The surface covered by the binder was a helical face of a hemerythrin-like domain-containing protein from Magnetovibrio blakemorei. It offered a strip of leucine and phenylalanine side chains bordered by acids and lysines.

Target sequence: MKVGHKVIDYDHQMLFNIANDLHHTVNAQGPDAIGKSLERLVQYIETHFAREEDLFSNTDYPNAEKHKKNHRDIENLVHDFSAAFASDPQSVDMEKLLGFLKEWLVKHIGQLDKGYIPYVIKAEKKLTYGHG

Starting design, a 69-residue minibinder: SAAERRRLIDATARRMYRIAIPKAREAAADPGDPMAVRLAILSINLKIKQHSRSVPVPREIRETLRSLQ

Predicted starting complex, target first:
């Protein structure tokens, strides 16, 4: 699924790749490998959301604060799962987290991420109309 | 004592849910974000799983989950 921004579309592809790799690891390997893969996912999510927020913070995007709240909520969820897994792997339903996260990503990209792109493009055109 | 230990465990569990319940109610009040409800439920279920190894889930939490689904 593409939103029309090279860096962000690459991030989205990498997020699905990392989530799918973690899903495979859950089914094939032990807690140490699962924990490392989950930490990788958490770190990539945070980095990707920071890049998106950098893009739309300098625009007239009206849903910026709600979009940021959406990002914080999912970051807190995956962080809580990662912490719970580290302390007690048996308390964590990794299949449920990953199934939800993949579905969440599809809907978030299609609804919220696509919504800010026109504002980023508009702001970029405004910069090209500068003096000179 | 055993009674004091049980009270401390229960109090700790209740503090864990204090953040989760308001978030779940806020999500349910937002008609434009059905994924936020599912996210809140998933967060609460994680806490229930960790909590249920020691102490039964408080009735208020169970009722909140039913009202959201």
């Amino acid at each position: 699924m593409k939103v029309g921004h090279k860096v962000i579309d690459y991030d989205h592809q990498m997020l699905f790749n990392i989530a799918n790799d973690l899903h495979h690891t859950v089914n094939a390997q032990g807690p140490d490998a699962i924990g490392k893969s989950l930490e990788r996912l958490v770190q990539y999510i945070e980095t990707h959301f920071a890049r998106e927020e950098d893009l739309f913070s300098n625009t007239d995007y009206p849903n910026a604060e709600k979009h940021k709240k959406n990002h914080r909520d999912i970051e807190n969820l995956v962080h809580d799962f990662s912490a719970a897994f580290a302390s007690d792997p048996q308390s964590v339903d990794m299949e449920k987290l990953l199934g939800f996260l993949k579905e969440w990503l599809v809907k978030h990209i299609g609804q919220l991420d696509k919504g800010y792109i026109p504002y980023v493009i508009k702001a970029e055109k405004k910069l090209t109309y500068g003096h000179g | 004592s055993a009674a004091e230990r049980r009270r401390l465990i229960d109090a700790t569990a209740r503090r864990m849910y204090r953040i989760a319940i308001p978030k779940a109610r806020e999500a349910a009040a937002d008609p434009g974000d059905p994924m936020a409800v599912r996210l809140a439920i998933l967060s609460i279920n994680l806490k229930i799983k960790q909590h249920s190894r020691s102490v039964p889930v408080p009735r208020e939490i169970r009722e909140t989950l039913r009202s959201l689904q």

The binder's second helix laid Met35, Leu39, Leu42 and Leu46 along that strip, with its first helix alongside. All the structures and effects described here were computed by a predictive model, and real binding may differ. Each round edited the incumbent, the best design up to that point.

## Round 1: D10A/K23R

Once D10A/K23R was adopted, the binder was predicted to hold the target more tightly, and this became the incumbent. Both sites lay in the first helix, where position 10 stayed clear of the target. Lys23 had grazed the target's Asp73, while Arg23 grazed its Asn76. Such faint contacts did not explain the gain.

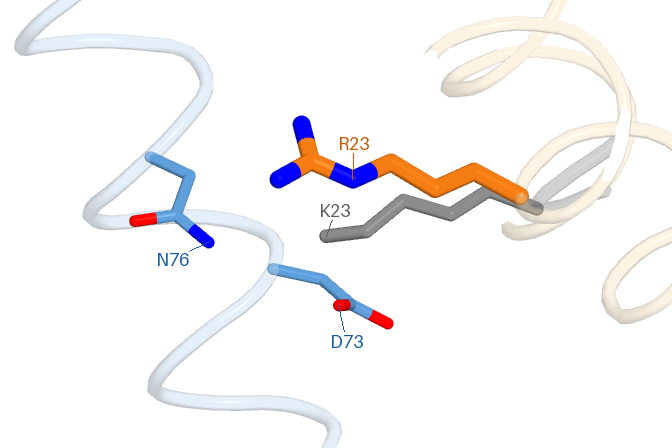
K23R with target Asp73 and Asn76, showing the old side chain in gray, the new one in orange and target residues in blue. Only one of the repeated predictions is pictured each time, with dashes for its possible hydrogen bonds; the text counts only contacts that most of the models share.

## Round 2: E26L/R38K

The predicted consequence of E26L/R38K was weakened binding. In the first helix, uncharged Leu26 gave up Glu26's salt bridge to the target's Lys69. In the second, Lys38 kept the arginine's contacts with target Phe100 and Glu103 but sat near the similarly charged Lys107. Either change could have been costly.

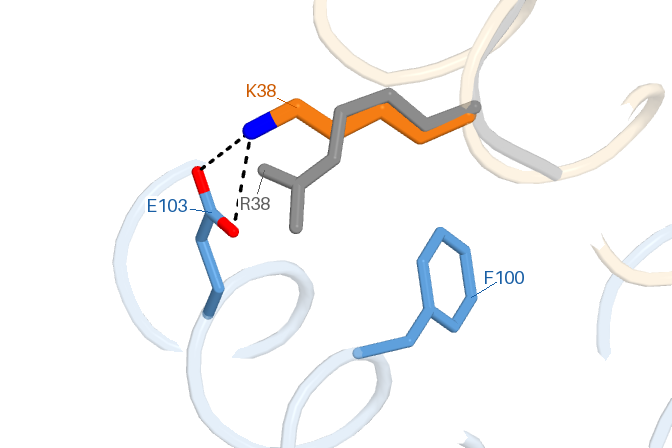
R38K with target Phe100 and Glu103.

## Round 3: D33N/L42V

When D33N/L42V was modelled, it came out behind the incumbent. Asn33, in the binder's loop, turned a light touch on the target's Asn70 into a hydrogen bond. Val42, however, kept target Leu77, Phe81 and Phe100 while losing Leu97, suggesting that valine was too short for this hydrophobic patch.

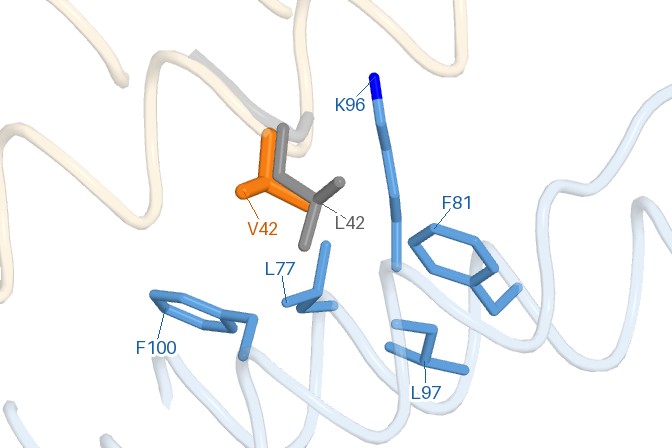
L42V with target Leu77, Phe81, Leu97 and Phe100.

## Round 4: R38V/L39M

R38V/L39M probably impaired binding, and by a large margin. Val38 still lay against the target's Phe100 but could not pair with its Glu103, and the binder's Glu26 also lost its bridge to target Lys69. Met39 added target Leu77 to the leucine's contacts, evidently without making up the deficit.

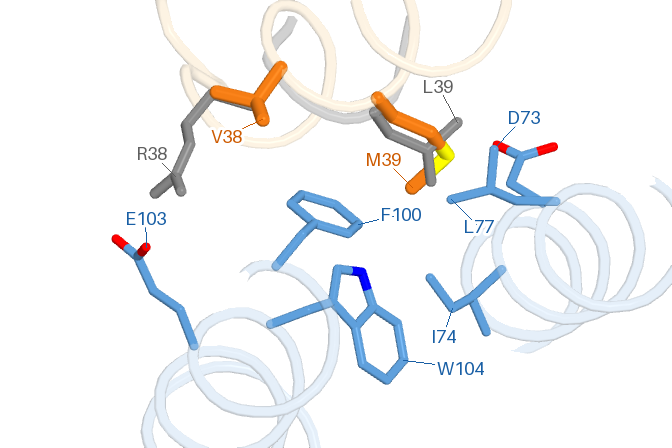
R38V/L39M with target Asp73, Ile74, Leu77, Phe100 and Glu103.

## Round 5: T12R/P22A

With T12R/P22A in place, the binder was expected to bind more tightly, and both edits were carried forward. Neither first-helix position engaged the target before or after, although the binder's Leu39 now reached target Leu77. Proline disrupts helical hydrogen bonding, so alanine may have steadied the helix, but its share could not be separated from Arg12's.

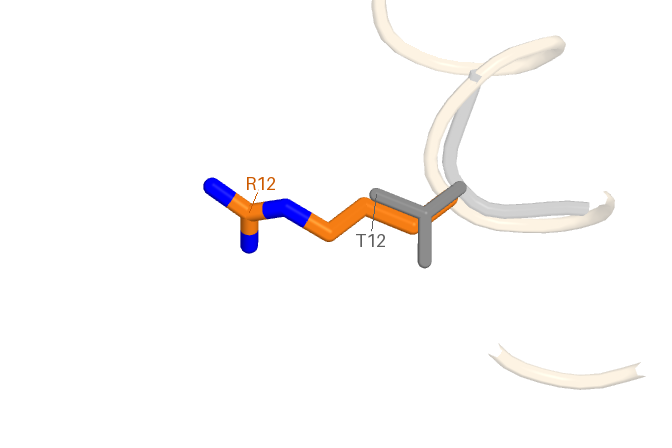
T12R, with no target residue near enough to be drawn.

## Round 6: R38V

For R38V alone, the computed consequence was weaker binding. Valine again kept the target's Phe100 and forfeited the salt bridge to its Glu103, while the binder's Leu39 slipped off target Ile74 and Leu77. This isolated edit suggested that position 38 needed arginine's combination of a long nonpolar stem and a positive tip.

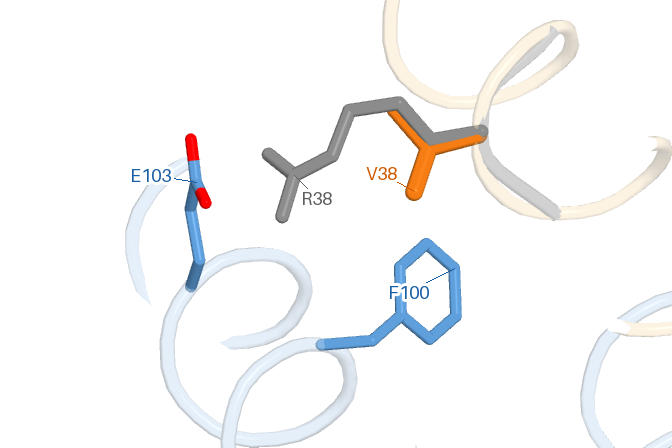
R38V with target Phe100 and Glu103.

## Round 7: L42F/S43N

L42F/S43N came out far behind the incumbent in predicted binding. Phe42 added target Leu97 to the leucine's contacts, and Asn43 brushed target Asp80 as well as Leu77. Elsewhere, the binder's Asp30 gained a bridge to target Lys66, and its Leu46 left target Ala84. The contacts hardly explained so large a drop, though the ring may have been too bulky.

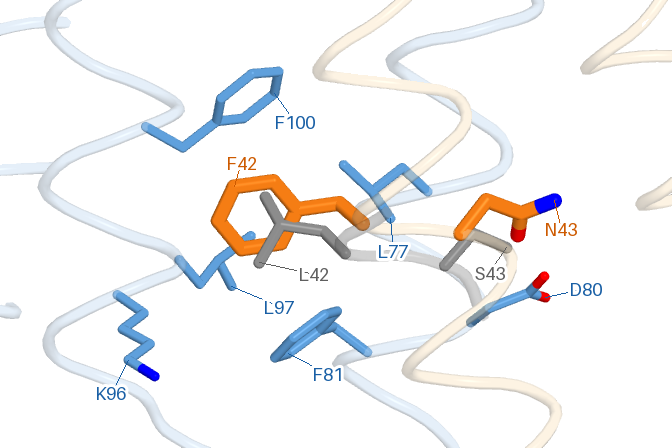
L42F/S43N with target Leu77, Asp80, Leu97 and Phe100.

## Round 8: R23E/K47F

R23E/K47F probably impaired binding severely, and the model could no longer place the binder reliably. In the incumbent, Arg23 and Lys47 had both formed salt bridges with the target's Asp80, one from each helix. The edits removed both positive charges and introduced a negative one, which plausibly turned attraction into repulsion.

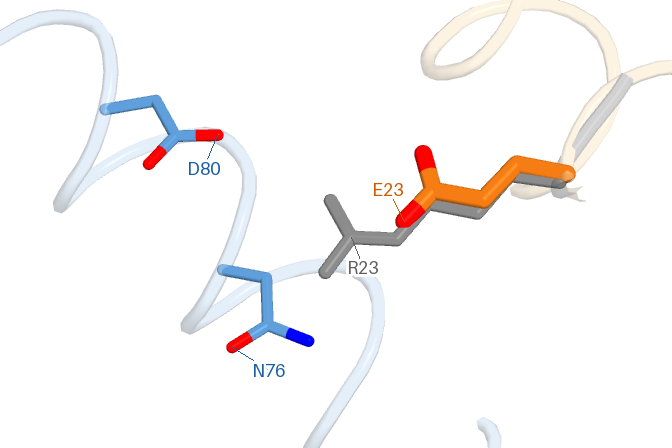
R23E, laid onto the earlier design's pose, with target Asn76 and Asp80.

## Round 9: E26P/L42A

Once E26P/L42A was introduced, predicted binding was far looser, with no trustworthy arrangement of the complex. Glu26 had paired with the target's Lys69, and Leu42 had rested against its Leu77, Lys96 and Phe100. Proline could have distorted the first helix, and alanine could have left a hollow at the center of the interface.

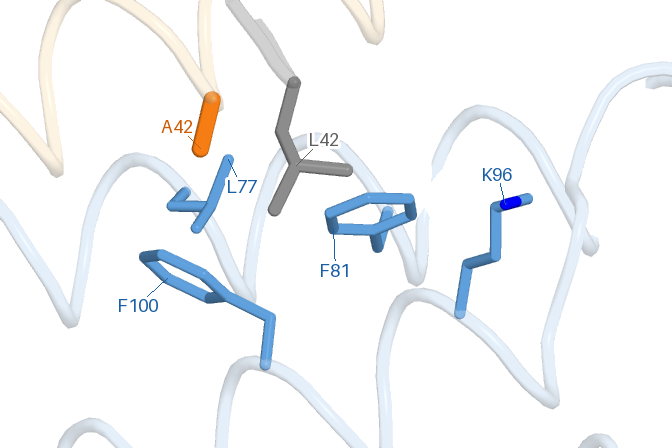
L42A with target Leu77, Phe81, Lys96 and Phe100.

## Round 10: E26D/K47Y

The expected consequence of E26D/K47Y was weakened binding. Asp26 kept the negative charge but, being one carbon shorter, only skimmed the target's Lys69. Tyr47 lost the lysine's bridge to target Asp80 and found no lasting partner. The lost charge pairing at either site could have accounted for the decline.

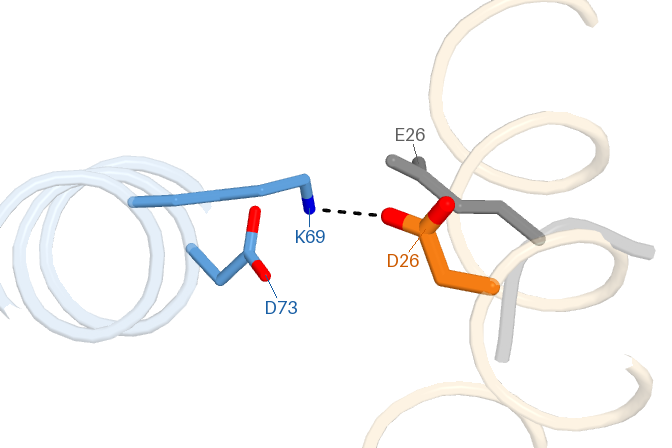
E26D with target Lys69 and Asp73.

## Round 11: M16D

When M16D was modelled, it came out ahead of the incumbent and replaced it. Neither methionine nor aspartate at this first-helix position held any contact with the target. The only change at the interface brought the binder's Arg38 near the positive target Lys107, so the contacts left the gain unexplained.

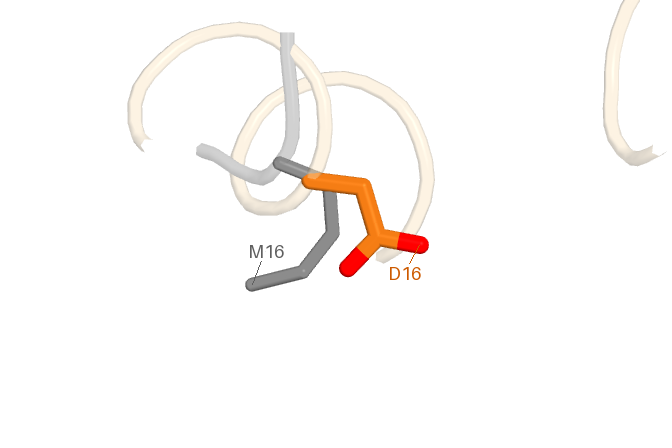
M16D, with no target residue near enough to be drawn.

## Round 12: L42K/L46F

L42K/L46F probably did great harm to binding, leaving the binder's placement uncertain. Leu42 had covered the target's Leu77, Phe81 and Phe100, and Leu46 its Asp80, Phe81, Ala84 and Val92. Burying a lysine among hydrophobic side chains is usually expensive, and the larger ring one helical turn away may have added crowding.

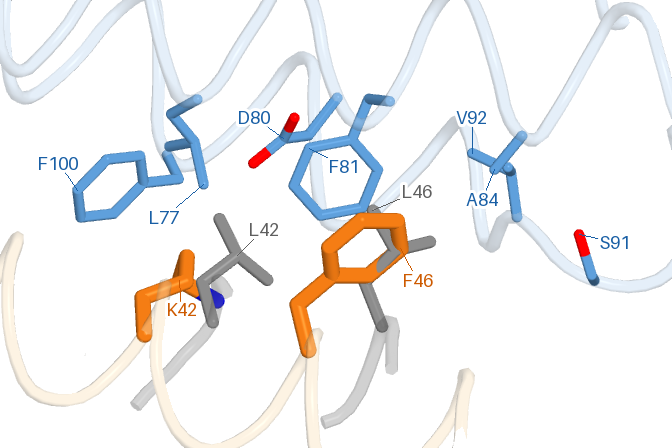
L42K/L46F with target Leu77, Phe81, Ala84, Val92 and Phe100.

## Round 13: L42F/S43A

With L42F/S43A adopted, the binder was predicted to bind more loosely. Phe42 traded the target's Phe81 for its Lys96 and Leu97, while Ala43 kept only a slight touch on its Leu77. The binder's Arg38 and Leu46 lost target Phe100 and Ala84 respectively, though Lys47 and Lys49 gained contacts. Phe42 had now fared poorly beside two different neighbors, hinting that the ring displaced the helix.

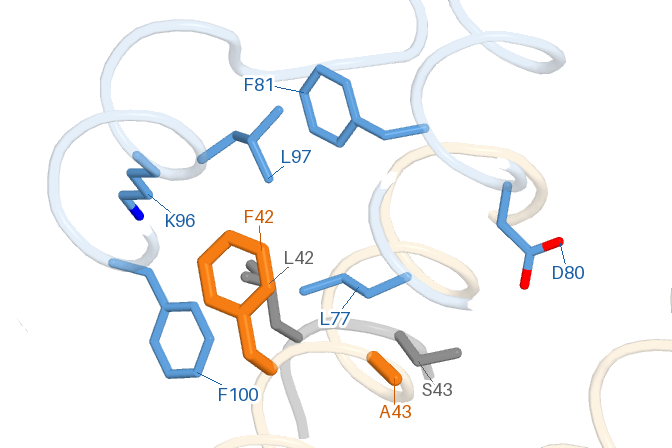
L42F/S43A with target Leu77, Phe81, Lys96, Leu97 and Phe100.

## Round 14: D33E/L46F

The modelled consequence of D33E/L46F was much weaker binding, even though the longer Glu33 reached a salt bridge with the target's Lys66. Phe46 lost target Val92, and the binder's Arg23, Leu39 and Leu42 let go of target Asp80, Leu77 and Phe81 respectively. Such scattered losses suggested that the ring had wedged the surfaces apart, though it was never tried alone.

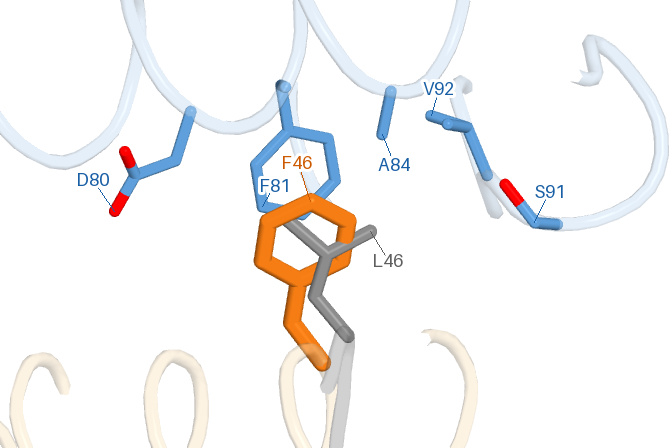
L46F with target Asp80, Phe81, Ala84 and Val92.

## Round 15: L46V

L46V came out about level with the incumbent in predicted binding and was not kept. The smaller valine retained the target's Asp80 and Phe81 but lost its Ala84 and Val92. Meanwhile the binder's Ser43 formed a hydrogen bond to target Asp80, and Lys47 settled against that same residue, perhaps in compensation.

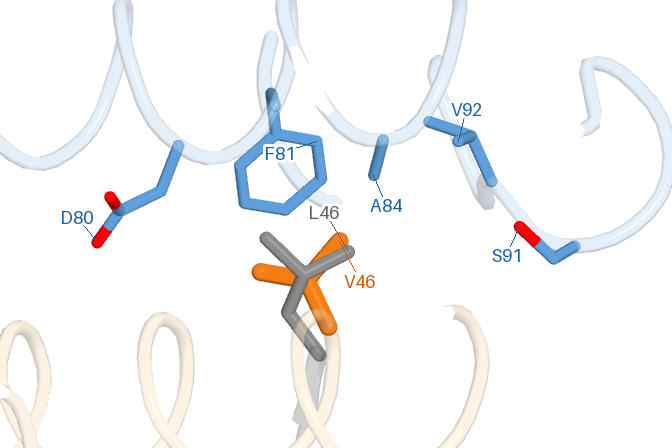
L46V with target Asp80, Phe81, Ala84 and Val92.

## Round 16: R23K/D33N

R23K/D33N probably made little difference to binding, and the incumbent stayed. Arg23 had lain against the target's Asn76 and paired with its Asp80, whereas Lys23 paired with its Asp73, near the positive Lys69. Asn33, like the aspartate, only grazed target Asn70. One salt bridge had apparently substituted for another.

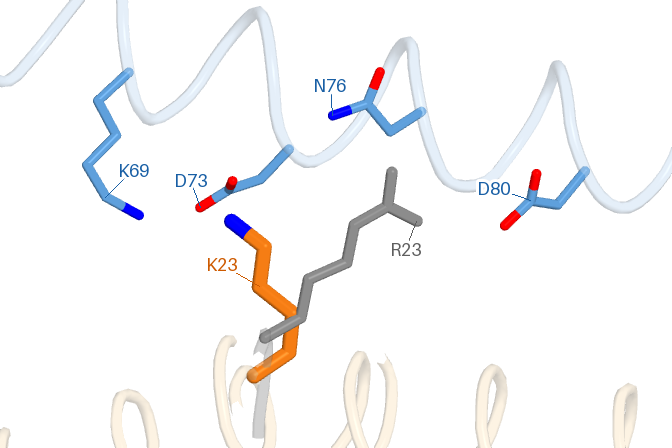
R23K with target Lys69, Asp73, Asn76 and Asp80.

## Round 17: I19K/K47F

Once I19K/K47F was adopted, the binder was predicted to bind more tightly, and both edits were kept. Ile19 had stood clear of the target, but Lys19 reached from the first helix to form a salt bridge with target Asp80. Phe47 lay against that residue, which Lys47 had by then only brushed, and the binder's Arg23 gained a hydrogen bond to the backbone of target Asn76. Phenylalanine was thus acceptable with positive partners for Asp80 present, which pointed toward Glu23 as the likelier problem in round 8.

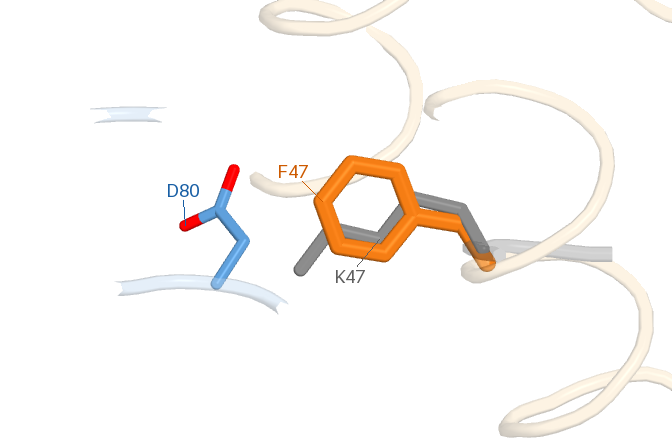
K47F with target Asp80.

## What the predictions favored

The best design overall came from round 17 and carried D10A/T12R/M16D/I19K/P22A/K23R/K47F. Its modelled interface was confident, and its predicted binding was far better than the starting design's.

Final design: SAAERRRLIAARARRDYRKAIARAREAAADPGDPMAVRLAILSINLFIKQHSRSVPVPREIRETLRSLQ

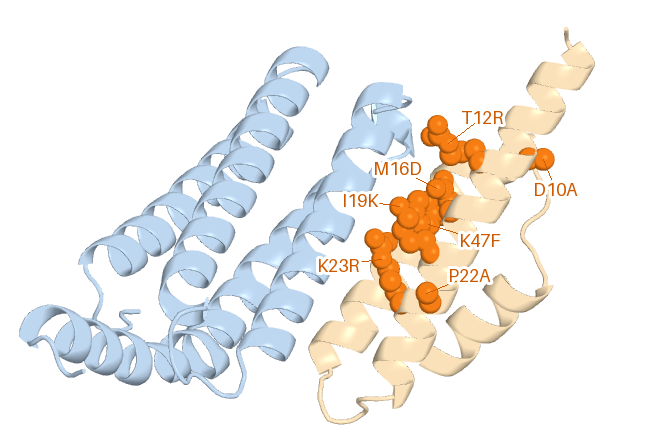
The final complex, with the target in pale blue, the binder in pale orange and side chains that differ from the start as orange spheres.

The predictions favored aliphatic side chains over the target's Leu77, Phe81 and Phe100, supplied by the binder's Leu39, Leu42 and Leu46. Every variant that replaced Leu42 with a smaller, aromatic or charged residue fell behind, though always alongside another edit. Position 46 tolerated valine, while both variants with phenylalanine there fared badly. The binder's Met35 covered target Phe100, Glu103, Trp104 and Lys107 but was never varied.

Around that core, the predictions favored long side chains of complementary charge: binder Arg38 for target Glu103, Glu26 for Lys69, and Lys19 and Arg23 for Asp80, with Phe47 alongside. They argued against an acid at position 23, against shortening or neutralizing positions 26 and 38, and probably against proline within the first helix. Gains also came from first-helix positions that never engaged the target, while extra contacts did not rescue variants that disturbed the leucine core.